Designing a small helical binder for a heavy metal-associated domain

How do you grip a surface made of glycines, cysteines and scattered charges? This site on a heavy metal-associated domain-containing protein from Streptomycetaceae offers exposed loop backbone, a histidine, and basic and acidic patches, all of which compete with water for partners. Every structure and binding effect here comes from a prediction model, so treat them as informed guesses, not measurements.

The target sequence is: MTAADARTTAYIVAGMSCGHCKATLTRQIGALDDVRSVDVDLNTGRVTVTTTHEPDDALLAKVVDDAGYELTGRAA

The starting binder, 91 residues long, is: SNREEKKIQQLFEIFDIEFYEFLDTIEYMKANPSDENKKIIKELKAMMQIAENKLDKLEKRVKKSSPEKRKQFRFMKKRLKKLKEKLKKLQ

Binder helix 1 lies against target C18 through R27, while helix 3 meets the target's A14 to S17 and D65 to E70. Edits always name binder residues.

What happens with E27I and R79K together? E27 on helix 1 grazes target R27 and Q28, and R79 on helix 3 rests against target G68 and Y69. Predicted affinity falls sharply, with no reliable bound structure. Losing an acid near an arginine or losing the broad tip of R79 could be responsible.

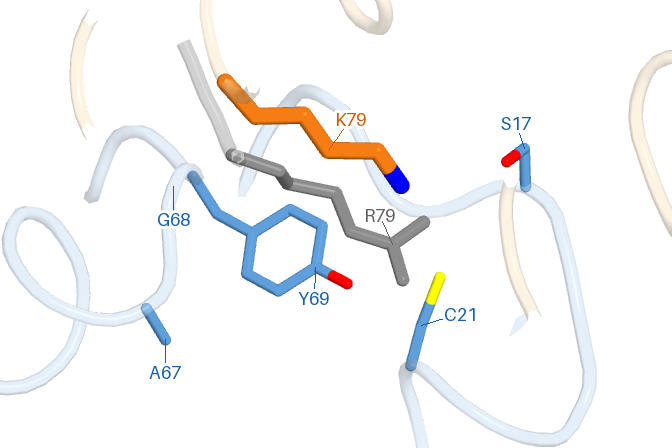
R79K beside target S17, G68 and Y69, with the old side chain gray, the new one orange and target residues blue. Dashes in these pictures mark polar contacts in a single prediction; the text counts only contacts that most of the models share.

How about F75T with K82N? On helix 3, F75 covers target A14, G15, Y69 and E70, while K82 forms salt bridges with target D65 and D66. The pair scores far below the working design, still the starting sequence. The model cannot place it confidently, perhaps because a large ring and a positive charge disappear together.

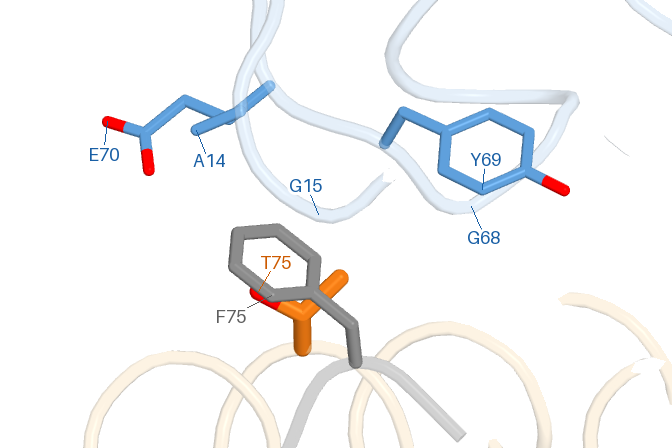
F75T near target A14, G15, Y69 and E70.

Can the binder take L23Q and K78L? L23 leans on target T24. K78 pairs with target D65, lies against G68 and hydrogen-bonds to the Y69 backbone. This step is predicted to be very damaging, and the docking becomes uncertain. Leucine cannot make lysine's polar bonds and glutamine is less greasy than leucine, so either edit may matter.

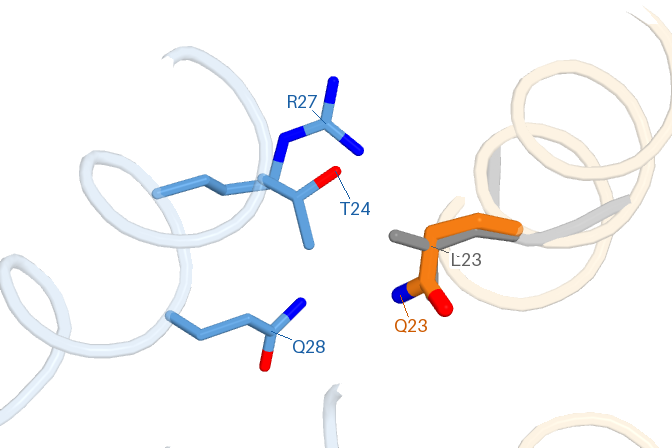
L23Q, overlaid on the earlier design's pose, near target T24, R27 and Q28.

What do L23I and K82V do? They replace the leucine against target T24 and the lysine bridging target D65 and D66. Predicted binding is greatly reduced, and no dependable pose emerges. Both new residues branch close to the backbone, which helices tend to dislike, and valine has no charge to offer.

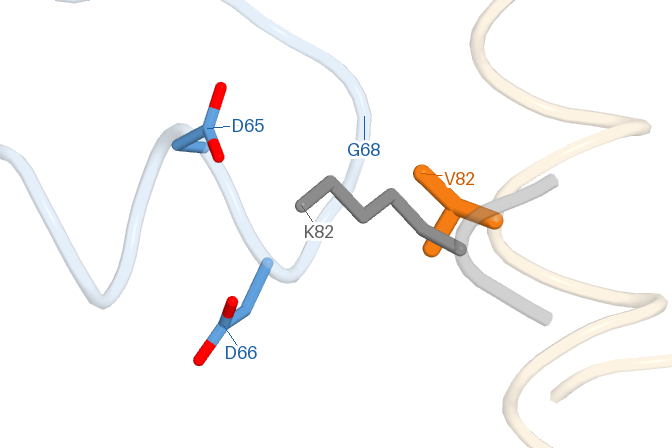
K82V near target D65, D66 and G68.

What follows from D24N and N37S? D24 on helix 1 forms a salt bridge with target R27, while N37 on helix 2 has no lasting contact. Predicted affinity rises, and both edits enter the working design. N24 hydrogen-bonds to target R27, binder Y20 loses its own bond to that arginine, and S37 stays off the interface. A neutral partner apparently suffices at 24, but the contacts don't explain the gain or say which edit earns it.

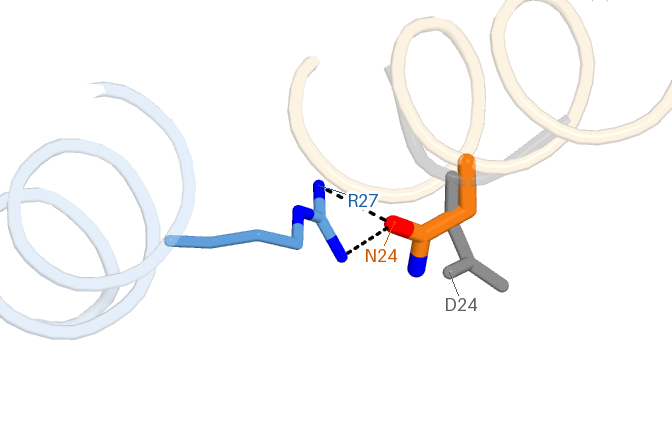
D24N beside target R27.

Does the extra carbon in D16E matter? D16 on helix 1 nestles against target C18 and H20, hydrogen-bonding to both the backbone and ring of H20. Predicted affinity is lower. E16 keeps only the C18 contact, and binder R79 trades a hydrogen bond to target Y69 for one to the G15 backbone. Glutamate probably overshoots the spot that aspartate reaches.

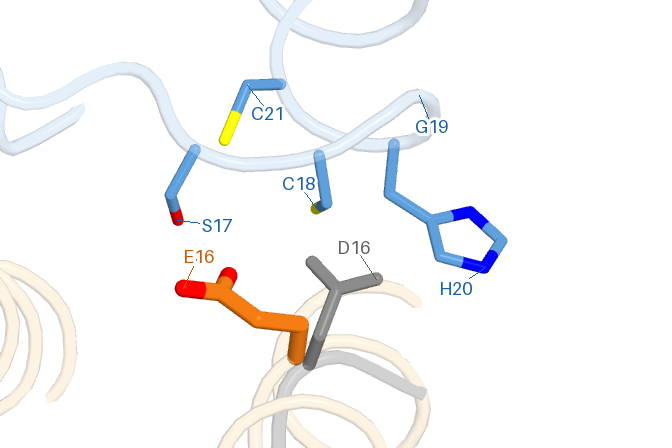
D16E beside target C18, G19 and H20.

And Y20R with R79K? Binder Y20 sits against target H20 and A23, while R79 touches target G68 and hydrogen-bonds to Y69. The variant scores far below the working design and has no trustworthy pose. An arginine at 20 may be repelled by target R27, though R79K, seen only in pairs, could also be costly.

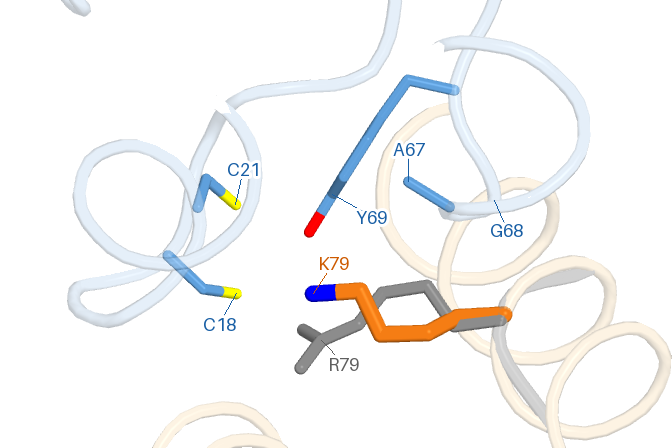
R79K, overlaid on the earlier design's pose, near target C18, G68 and Y69.

What does reversing a charge with K82E do? K82 contacts target D65 and D66, with a salt bridge to D65. Predicted affinity falls steeply, and the model finds no convincing complex. Glutamate would face acidic neighbors, and every replacement so far is consistent with a need for positive charge here.

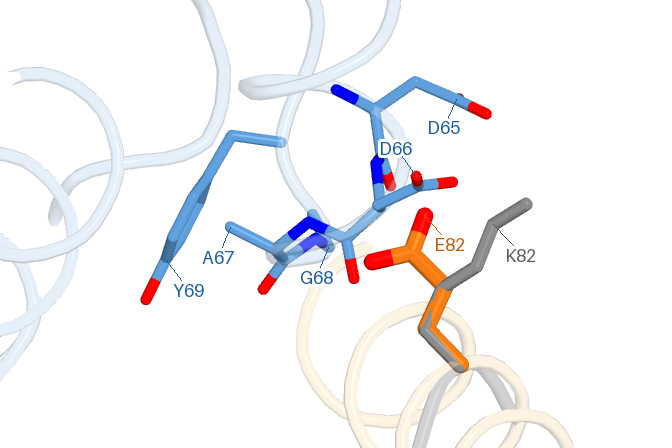
K82E, overlaid on the earlier design's pose, near target D65 and D66.

Can leucine stand in for phenylalanine in F75L? The ring spans target A14, G15, Y69 and E70. The edit is predicted to be severely damaging, leaving the binder's placement unresolved. Being hydrophobic seems insufficient: leucine, like threonine earlier, lacks a broad, flat face to lay over this patch.

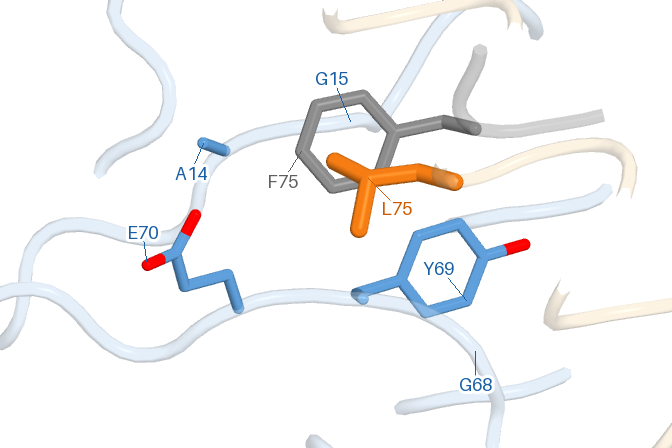
F75L near target A14, G15, Y69 and E70.

What about Y20H and K86Y? Binder Y20 touches target H20 and A23, while K86 on helix 3 only brushes target Q28 and D66. Predicted affinity is much lower. The binder's new histidine still meets target H20 but loses A23, and Y86 makes no persistent contact. The smaller ring may cover too little, although K86Y could share the blame.

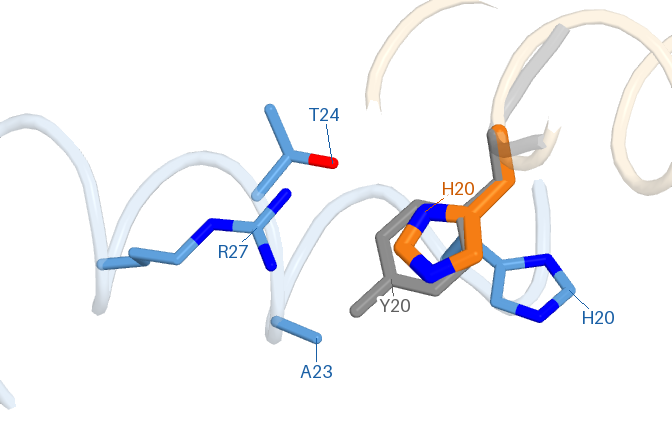
Binder Y20H near target H20, A23 and R27.

How does K78Y fare? K78 ties together target D65, G68 and the Y69 backbone. It scores far below the working design. Y78 touches D65 and G68 and hydrogen-bonds to D65, and binder K82 now reaches G68, but the salt bridge and backbone bond at 78 are gone. As the leucine variant also suggests, contact probably cannot replace lysine's charged tip.

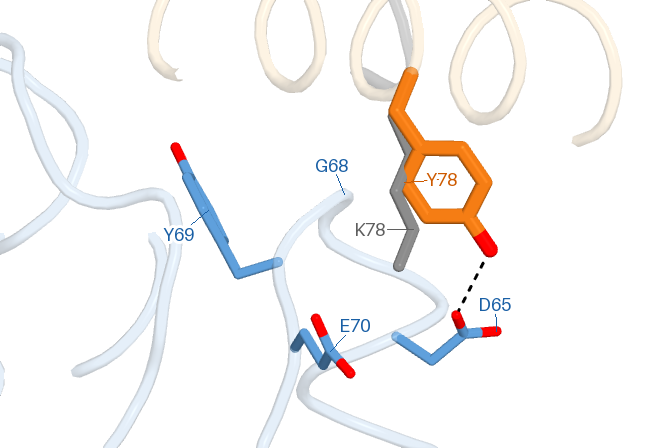
K78Y beside target D65, G68 and Y69.

What if D16F puts a ring by the cysteine loop? D16 touches target C18 and hydrogen-bonds to H20. Predicted binding is drastically reduced, with no credible docking. Phenylalanine is bulky and cannot supply those bonds, which, together with the glutamate result, points to a need for a short hydrogen-bond acceptor.

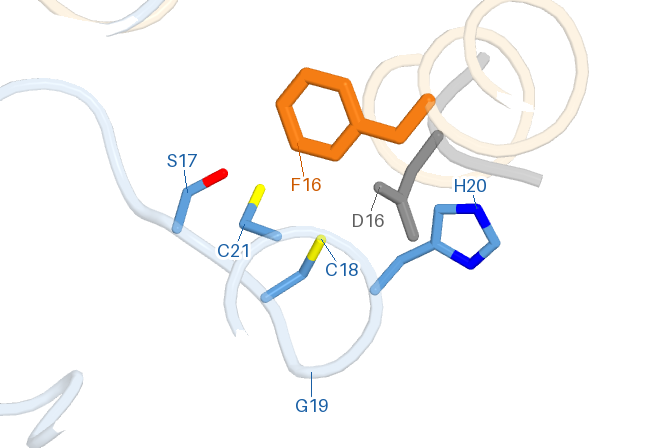
D16F near target C18, G19 and H20.

How does D16E behave alongside Y20F? Both original residues contact target H20, with D16 also touching C18 and Y20 touching A23. Predicted affinity falls. E16 again keeps only C18, and binder R79 again switches from target Y69 to the G15 backbone, while F20 preserves the tyrosine's packing. The resemblance to D16E alone suggests that losing the hydroxyl adds little harm.

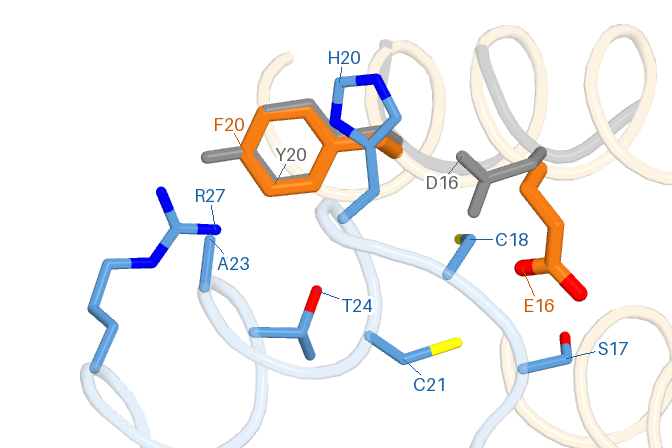
D16E and Y20F near target C18, H20, A23 and R27.

Is there room for Y20W and K82F? Y20 lies on target H20 and A23, and K82 on target D65 and D66. The combination is predicted to be highly damaging, and its pose is uncertain. Removing the charge at 82 might be enough to cause this, so we learn little about tryptophan.

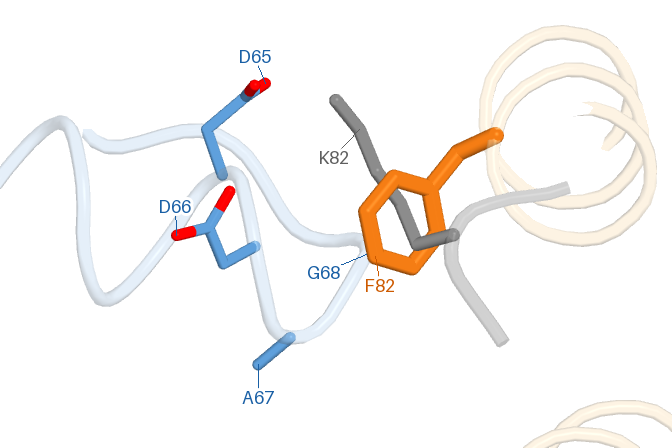
K82F near target D65, D66 and G68.

What does trimming a side chain with I17A do? I17 on helix 1 makes only glancing contact with target H20. Predicted binding is improved, and A17 joins the working design. Its contact with H20 is just as faint, so the interface offers no clear explanation. Alanine's preference for helices may steady the neighboring D16.

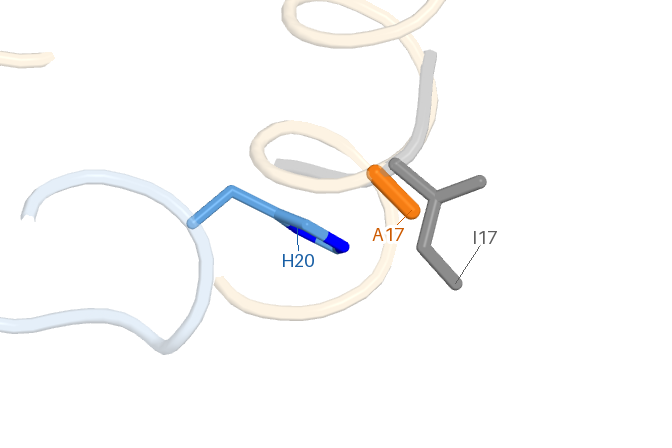
I17A beside target H20.

Does shortening an acid with E27D matter? In the working design, binder E27 forms a salt bridge with target R27. Predicted binding is essentially unchanged, so E27 stays. D27 makes the same bridge, presumably because the flexible arginine can meet either length.

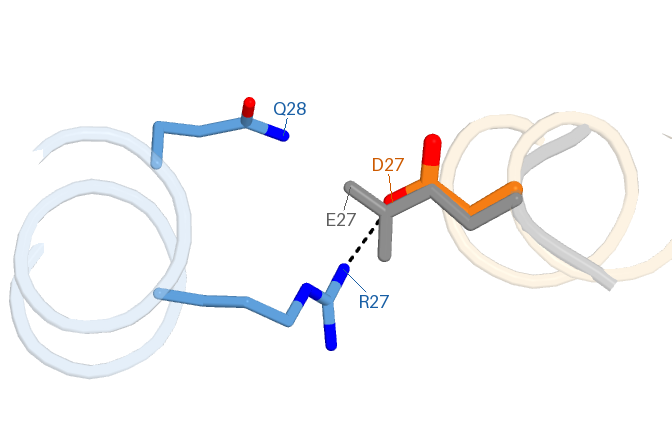
E27D beside target R27 and Q28.

What comes of L11E and D56N? Neither L11 on helix 1 nor D56 on helix 2 consistently touches the target. The pair is predicted to be tolerated, with no real gain, and is not carried forward. The new residues also stay clear of the target, which likely explains the indifference.

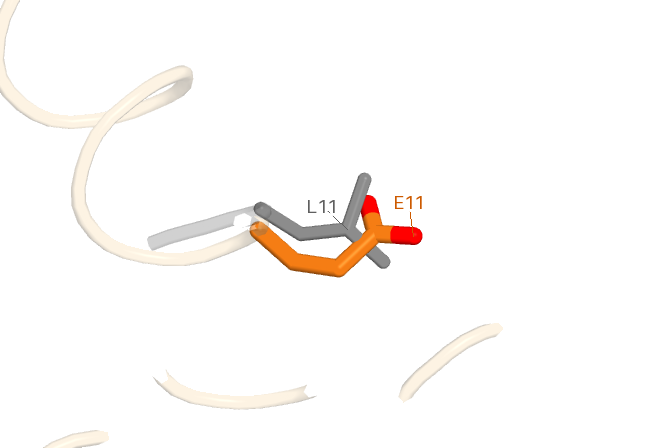
L11E, with no target residue close enough to be drawn.

The best design overall carries I17A, D24N and N37S. It scores above the start and has a confidently modelled interface, in which binder Y20 once more hydrogen-bonds to target R27.

Its sequence is: SNREEKKIQQLFEIFDAEFYEFLNTIEYMKANPSDESKKIIKELKAMMQIAENKLDKLEKRVKKSSPEKRKQFRFMKKRLKKLKEKLKKLQ

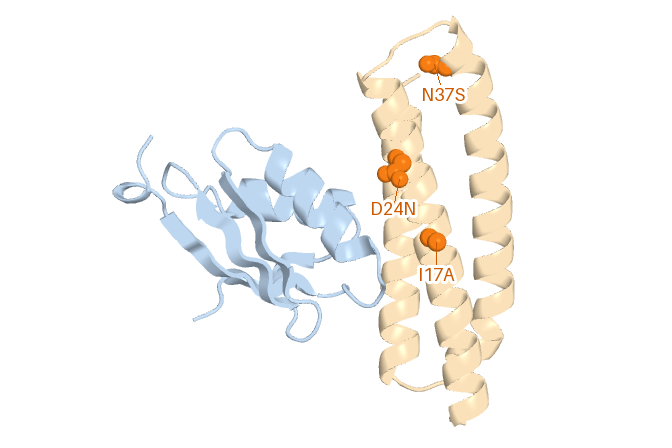
The final complex, with the target pale blue, the binder pale orange and side chains that differ from the start as orange spheres.

So what does this target want? On binder helix 1, the predictions favor a short aspartate at 16 for the target's C18 to H20 segment, a small alanine at 17, and a tyrosine or possibly phenylalanine at 20 over target H20 and A23. Target R27 is well served by asparagine at 24 and either acid at 27. On helix 3, they favor phenylalanine at 75 across target A14, G15, Y69 and E70, and lysines at 78 and 82 facing target D65 and D66.

Binder L23 and R79 are worth keeping, though they were only changed in pairs, and Q72, against target S17, is untested. The predictions argue against lengthening or enlarging residue 16, removing the ring at 75, and neutralizing or reversing the charge at 78 or 82.